Scientist: This site mixes small nonpolar side chains with exposed backbone and charged groups, so a binder has to cover a greasy surface without stranding the polar atoms around it. The target is a response regulatory domain-containing protein from Bacteria candidate phyla, and the binder is a nanobody, numbered sequentially along its chain.

The target sequence is: MPTILIADDEPNIVELVRVTLEDERILIVEALDGETALALAETHRPDLVLLDVHLPDVSGLEVCAQLRRDARFASMRIVMLTAAAQDDDVVRGLAAGADHYLTKPFSPVRLLGLIETLLPHSVVWQRG

The starting nanobody is: EVQLVESGGGLVQAGGSLRLSCVASGITLSGNNLAWYRQPPGNERDWVATIFDSITDYADSVKGRFTVSRDNAKNTLYLQMNSLEPEDTATYYCWDNNNKIWGQGTLVTVSS

The predicted pose of the binder on its target:
Amino acid sequence: MPTILIADDEPNIVELVRVTLEDERILIVEALDGETALALAETHRPDLVLLDVHLPDVSGLEVCAQLRRDARFASMRIVMLTAAAQDDDVVRGLAAGADHYLTKPFSPVRLLGLIETLLPHSVVWQRG
Amino acid sequence: EVQLVESGGGLVQAGGSLRLSCVASGITLSGNNLAWYRQPPGNERDWVATIFDSITDYADSVKGRFTVSRDNAKNTLYLQMNSLEPEDTATYYCWDNNNKIWGQGTLVTVSS
């Protein structure tokens, strides 16, 4: 069962992710800061991390860099969440080794489509 | 059988230009986070440039002189290097972040 970590201190973003991905086939792990995100990444070894650039304790870019320096997490997918379509935040996340980005606010359809692209064999989607 | 193959390296005088190519086989580069790195003799591999869709970024030491680009039809990543300096001497590698694969490298030597 795929595991997705959401690291964002905005409750509405975490709730959007939870509701969008609330599926018996996906485990969602939530962190409100970078220190917790790193600890949960080590404990749960998520397949994908949704990582806000602006966390209250450390930069999400630093979290991304730390995850990418650790060989244990080499296959982990990292998606940067950014509050605006500011090229600088996106550029920094991609340079730090993120696999993709999403600008907030994002639709459930966009989130699901991105996850399907990044985890094509790990996720089984229910269809009506 | 996934491969990245760099070419275009060689010996060039300071102030000169070179264009490096990185051709992918077994994967499609479109939509991936791609980068160039370089390893100067006796040193660690350093980041040079990143491209994702139309977004590009460069190390400070190469800004204004180097341009990264991609031709999706040819499944090829490029690095245009202008105003070359002896400090640019290195083996240049392409990197596909999504597939976690390096090219074999192409040597660039810039003489004074």

Colleague: Every structure and binding outcome here is a computational prediction, and none comes from an assay. In the starting model, the binder's W47, T50, F52, I55 and D57 cover a patch around target V91, L94 and A95. Binder N33, in CDR1, hydrogen-bonds to the target's backbone, while CDR3 makes polar contacts around target R77 and D99.

Scientist: Each round is compared with the incumbent, the best design so far. What does L29→F/F52→I do to the starting nanobody?

Colleague: It is predicted to destabilize the complex. Binder L29, in CDR1, has no steady contact, whereas F52, in CDR2, rests against target L94, H100 and Y101. The variant cannot be placed reliably, so its new contacts are unknown.

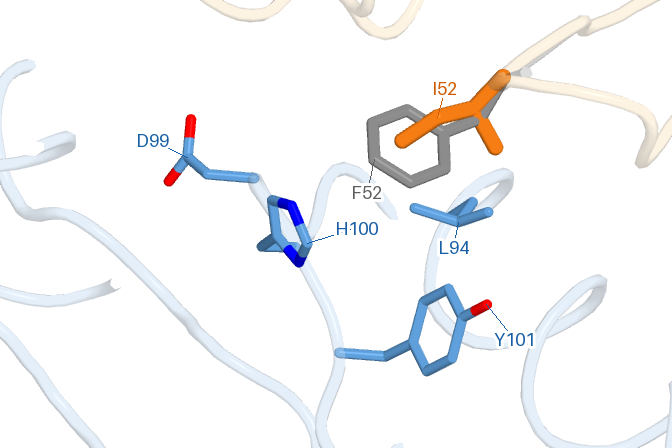
Binder F52→I laid onto the earlier pose, with the old side chain gray, the new one orange, and target L94, D99, H100 and Y101 blue. Only one of the repeated predictions is pictured each time, with dashes for its possible hydrogen bonds; the discussion ignores those that don't recur across predictions.

Scientist: And F52→I alone?

Colleague: That too is predicted to destabilize the complex, leaving no dependable pose. Isoleucine is still hydrophobic, so the ring's reach or flat shape probably matters.

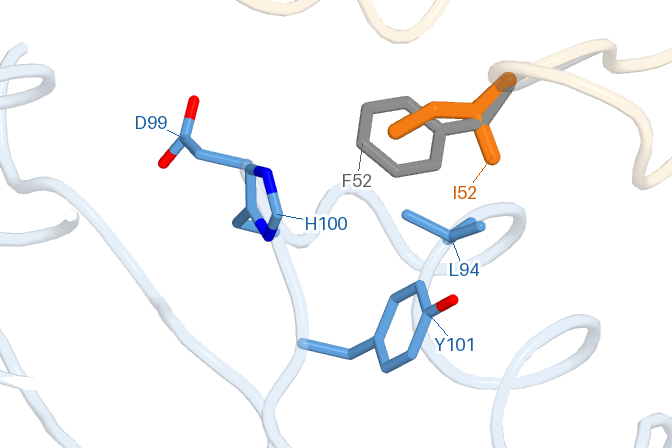
Binder F52→I laid onto the earlier pose, beside target L94, D99, H100 and Y101.

Scientist: What about I55→Q/K100→R?

Colleague: The prediction is a destabilized complex. Binder I55, in CDR2, nestles against target V90, V91, L94 and Y101, and binder K100, in CDR3, forms a salt bridge with target D99 close to R68. Glutamine brings polarity to a greasy patch and arginine enlarges the cation, but the new pose is uncertain and either could be responsible.

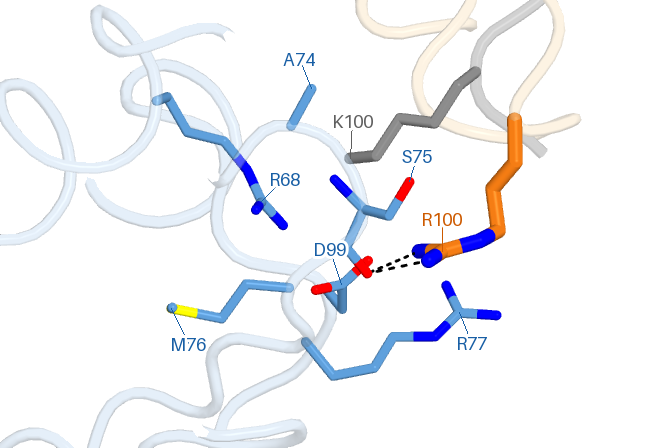
Binder K100→R with target R68, A74, S75, M76, R77 and D99.

Scientist: How does D57→F/N97→S fare?

Colleague: The pair is expected to destabilize the complex. Binder D57, in CDR2, lies against target V91, while binder N97, in CDR3, hydrogen-bonds to target D99 and the backbone of G97 and A98. Serine may be too short to keep those bonds, though no clear pose emerges and the mutations are not separated.

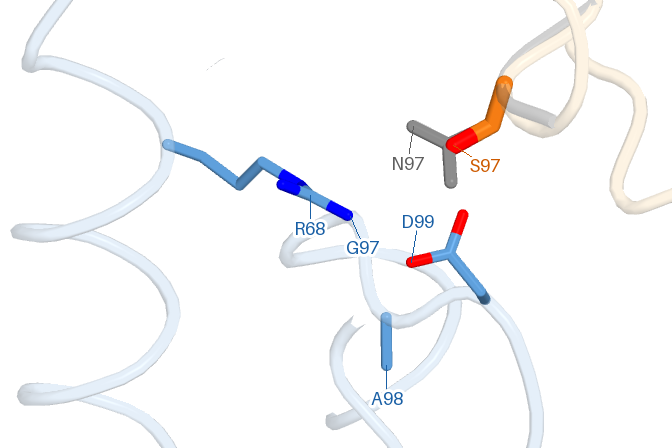
Binder N97→S laid onto the earlier pose, near target R68, G97, A98 and D99.

Scientist: What happens with N33→D/F52→W?

Colleague: Destabilization is predicted, with no settled placement. Binder N33 bonds to the backbone of target L94 and A98, and an aspartate side chain cannot donate a hydrogen bond. Tryptophan might also crowd target L94, H100 and Y101.

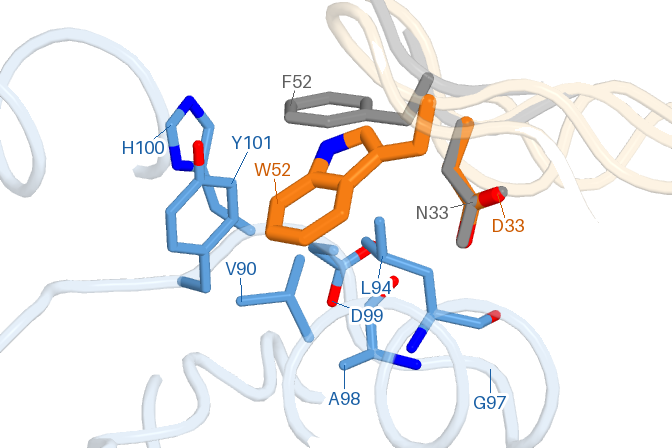
Binder N33→D/F52→W laid onto the earlier pose, with target V90, L94, G97, A98, D99, H100 and Y101.

Scientist: And N33→T/N97→Y?

Colleague: Together they are predicted to destabilize the complex. Both binder asparagines hydrogen-bond to the target's backbone, in the stretch from L94 to A98. The variant's geometry is unresolved, but a shorter threonine and a bulky tyrosine seem unlikely to reproduce those bonds.

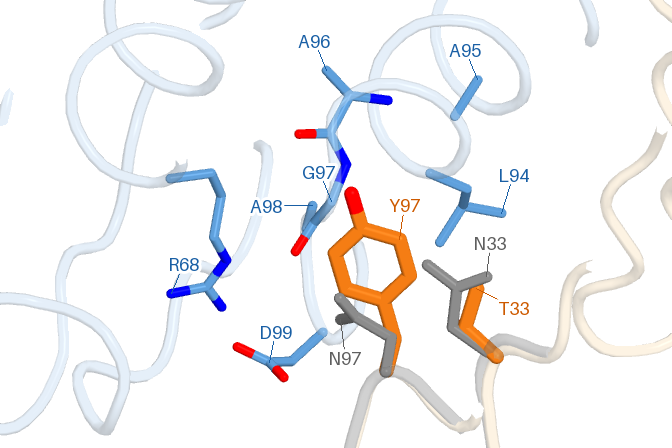
Binder N33→T/N97→Y laid onto the earlier pose, with target R68 and L94 through D99.

Scientist: What does D57→M give?

Colleague: It is computed to destabilize the complex, and the binder has no trustworthy position. Methionine looks a reasonable partner for target V91, which the aspartate touches, so the contacts do not explain this result.

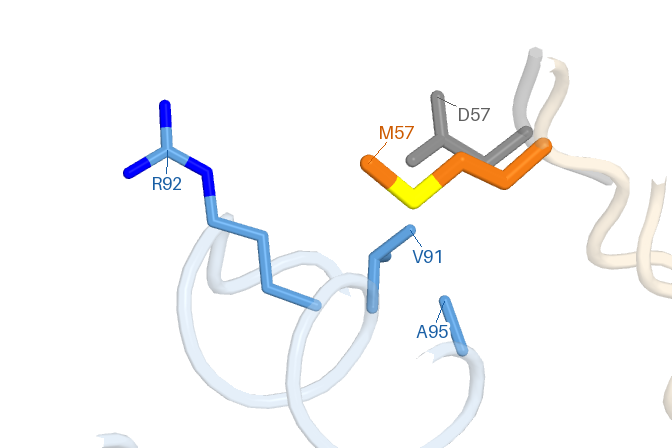
Binder D57→M with target V91, R92 and A95.

Scientist: How about F52→V/T56→D?

Colleague: The modelled complex is destabilized. Valine removes the ring that meets target L94, H100 and Y101, and aspartate adds charge where binder T56 only grazes target V91. Where the new side chains end up is unclear.

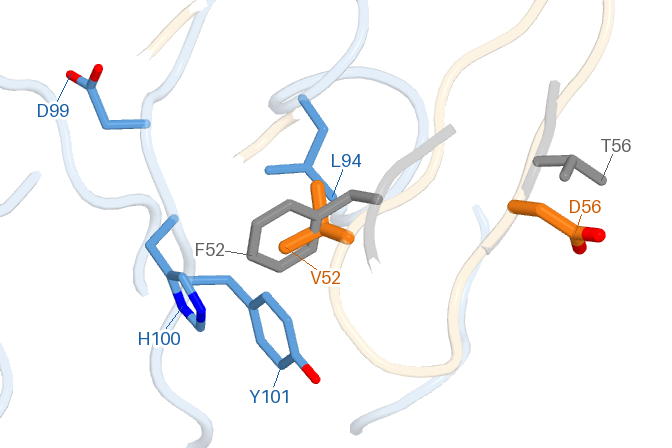
Binder F52→V/T56→D with target L94, D99, H100 and Y101.

Scientist: And T50→P?

Colleague: Proline there is predicted to destabilize the complex. Binder T50, at the start of CDR2, leans on target L94. The variant has no reliable pose, perhaps because proline lacks a backbone NH and distorts the strand.

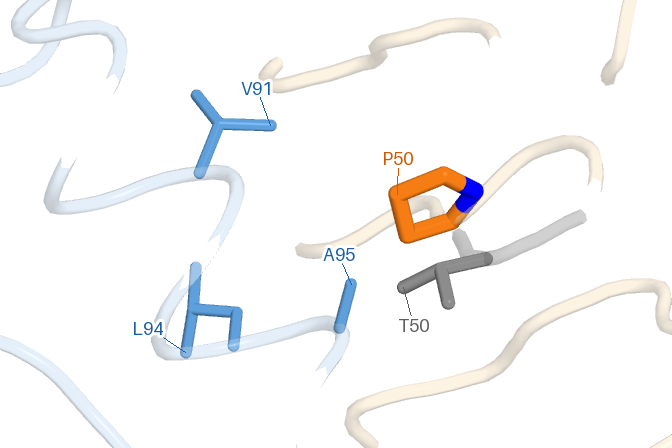
Binder T50→P with target V91, L94 and A95.

Scientist: What comes of K100→N?

Colleague: It is expected to destabilize the complex, with the placement left in doubt. A neutral side chain would relieve repulsion from target R68 but forfeit the salt bridge to target D99. That bridge, or lysine's reach, appears to be worth more.

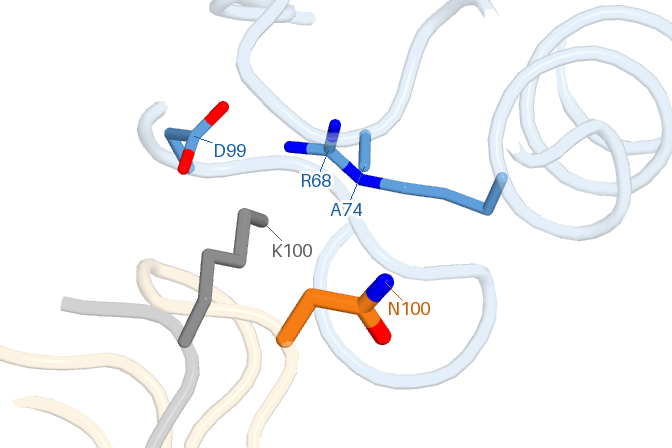
Binder K100→N with target R68, A74 and D99.

Scientist: What about F52→V by itself?

Colleague: That mutation is enough to destabilize the predicted complex. Its contacts cannot be assigned, but like isoleucine, valine probably cannot span target L94, H100 and Y101 as the ring does.

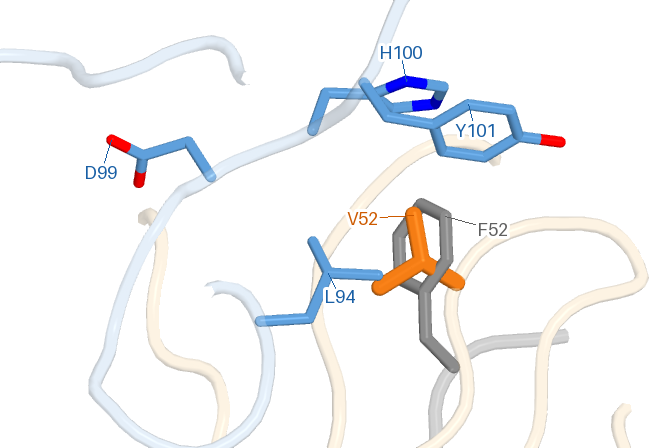
Binder F52→V with target L94, D99, H100 and Y101.

Scientist: How does F52→Y/N98→M do?

Colleague: The combination is predicted to destabilize the complex, and no convincing pose is found. Tyrosine adds a hydroxyl to the ring beside target L94. Binder N98, in CDR3, bonds to target R77 through its own backbone, so any effect of methionine might come through loop shape.

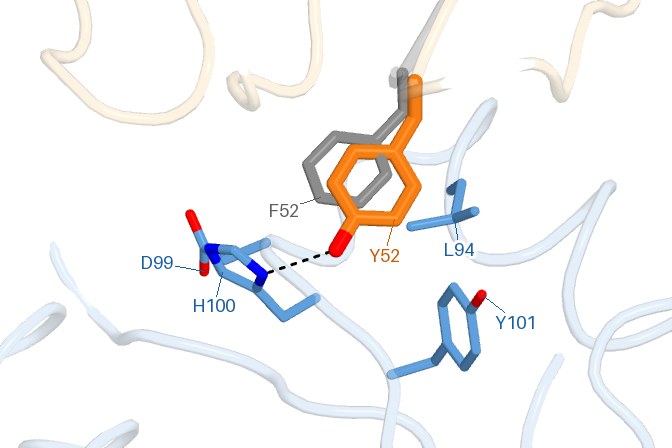
Binder F52→Y with target L94, D99, H100 and Y101.

Scientist: And F52→Y/N98→Y?

Colleague: Again the computed effect is to destabilize the complex, with the pose undetermined. The same ring contacts and backbone bond to target R77 are at stake. Both rounds change both positions, so neither isolates a cause, and the starting design remains the incumbent.

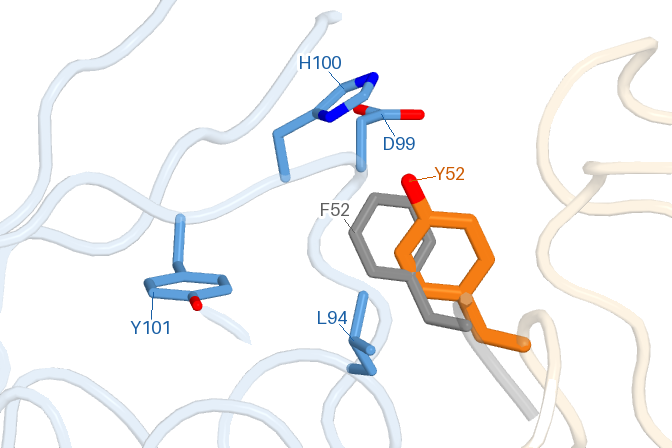
Binder F52→Y beside target L94, D99, H100 and Y101.

Scientist: What happens with T50→D/S54→D?

Colleague: This pair is predicted to stabilize the complex greatly, and it becomes the incumbent. Binder position 50 exchanges its contact with target L94 for a salt bridge to target R69, while position 54, also in CDR2, has no steady contact before or after.

The whole binder shifts. Its framework Y37 now bonds to the backbone of target R68 and sits against A71. Binder N33 gains a bond to the backbone of target A95, losing its bond to A98 and its packing against L94, and binder W47 leaves target A95. The gain may come from this rearrangement, and neither mutation can take the credit alone.

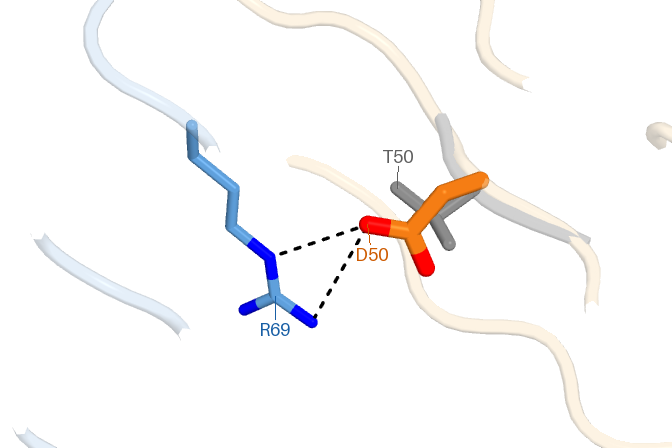
Binder T50→D with target R69, the old binder laid onto the new pose.

Scientist: On that incumbent, what does F52→Y/D53→G do?

Colleague: It stabilizes the modelled complex, and both mutations are carried forward. In the shifted pose binder F52 lies against target L94 and A95, and tyrosine does the same. Binder position 53 makes no lasting contact either way, so the contacts do not explain the gain. Glycine might ease the CDR2 turn, or remove repulsion from the neighbouring D54.

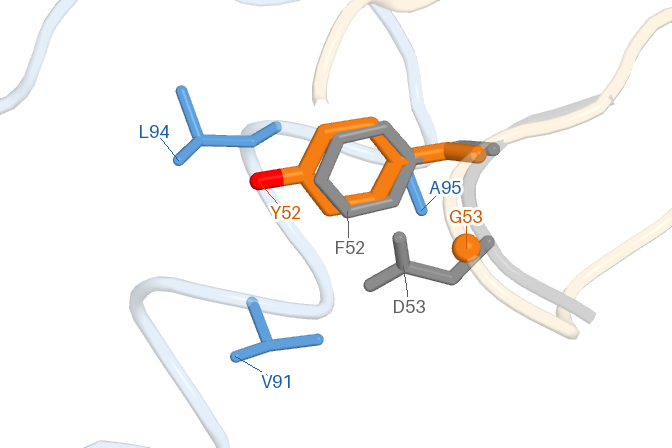
Binder F52→Y/D53→G with target V91, L94 and A95.

Scientist: And I55→F?

Colleague: Predicted stability is essentially unchanged, so the incumbent keeps isoleucine. Binder I55 now touches target A95, and phenylalanine reaches V91 as well. Covering more surface evidently need not bring a net benefit.

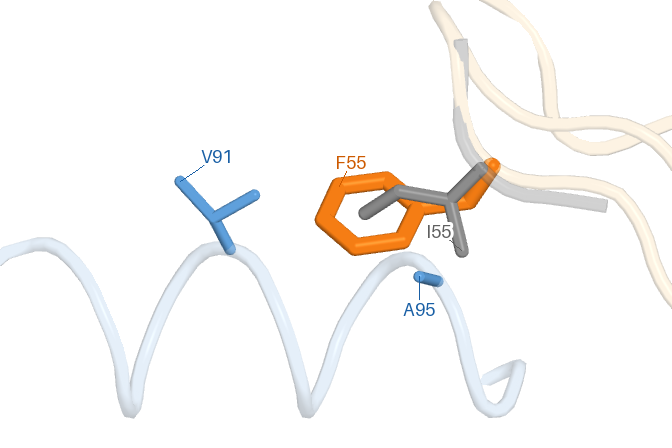
Binder I55→F with target V91 and A95.

Scientist: What about W95→M/K100→Y?

Colleague: These CDR3 mutations are predicted to destabilize the complex severely. Binder W95 covers target A74, while binder K100 lies along target R77 and pairs with D99, despite the positive charges of R68 and R77. The variant cannot be positioned with confidence. Losing a broad ring and a salt bridge together is a plausible cause, with their shares unknown.

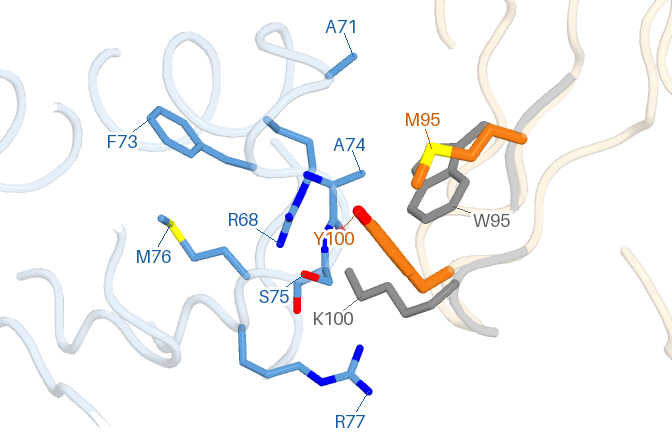
Binder W95→M/K100→Y laid onto the earlier pose, with target R68, A71 and F73 through R77.

Scientist: How does D50→T fare?

Colleague: Restoring threonine is predicted to stabilize the complex, giving a new incumbent. By this stage binder D50 no longer holds target R69 or any other steady partner, and threonine just brushes target A95. Binder K100 gains a hydrogen bond to the backbone of target A74, while binder D57 loses a salt bridge to target R69 and binder N97 loses its contacts with target R68.

That mixed exchange does not clearly explain the result. Perhaps an aspartate that has lost its partner is costly to shield from water, making a small neutral residue preferable.

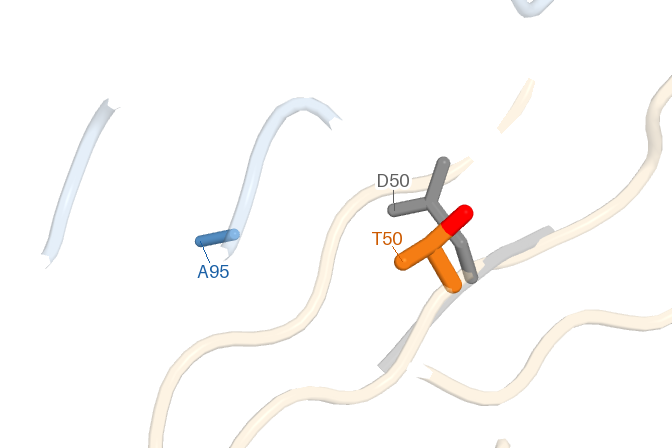
Binder D50→T with target A95.

Scientist: And Y52→R?

Colleague: A large destabilization is predicted, so tyrosine stays. Arginine still lies against target L94 and A95, and binder D57 regains its salt bridge to target R69, so the contacts alone do not account for it. A charged, flexible side chain probably suits this nonpolar patch much less than an aromatic ring.

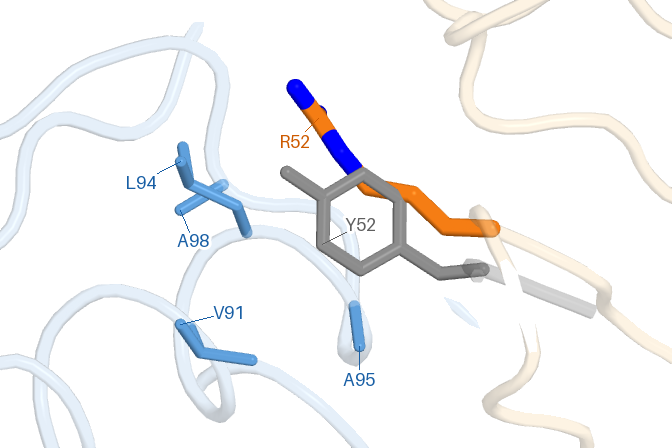
Binder Y52→R with target V91, L94, A95 and A98.

Scientist: Which design is best overall?

Colleague: The one carrying F52→Y/D53→G/S54→D, with position 50 back at threonine. It is predicted to form a far more stable complex than the starting design, and its interface is modelled with confidence.

Its sequence is: EVQLVESGGGLVQAGGSLRLSCVASGITLSGNNLAWYRQPPGNERDWVATIYGDITDYADSVKGRFTVSRDNAKNTLYLQMNSLEPEDTATYYCWDNNNKIWGQGTLVTVSS

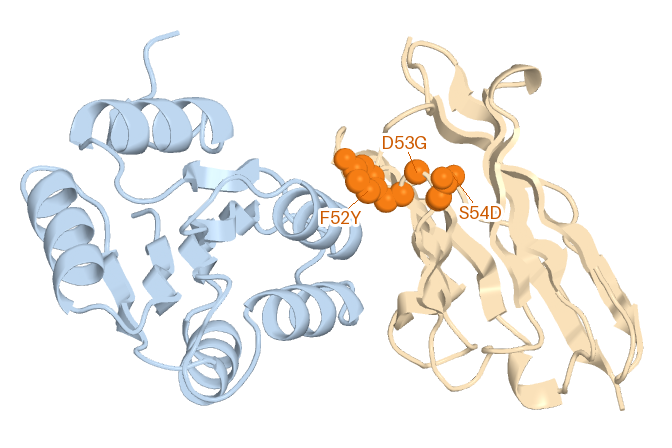
The whole final complex, with the target pale blue, the binder pale orange and the side chains that differ from the start as orange spheres.

Scientist: So what does this target want from a binder?

Colleague: The predictions favor phenylalanine or tyrosine at binder position 52, over target L94 and A95, with a hydrophobic neighbour at 55, where isoleucine suffices. They favor keeping binder N33 and N97, which hydrogen-bond to the target's backbone at L94, A95 and G97, and binder K100, which reaches target D99 and the backbone of A74. Binder W95 and W102 cover target A74, while framework Y37, R45 and W47 engage target R68, R69 and A71, although no round probes the framework. The favored CDR2 also has threonine at 50, glycine at 53 and aspartate at 54, the last two never assessed alone.

The predictions disfavor branched aliphatic or positively charged side chains at binder position 52, proline or an unpaired aspartate at 50, and, in the starting pose, methionine at 57 or asparagine at 100. Replacing the backbone-binding asparagines also looks unfavorable, though that evidence comes only from paired mutations.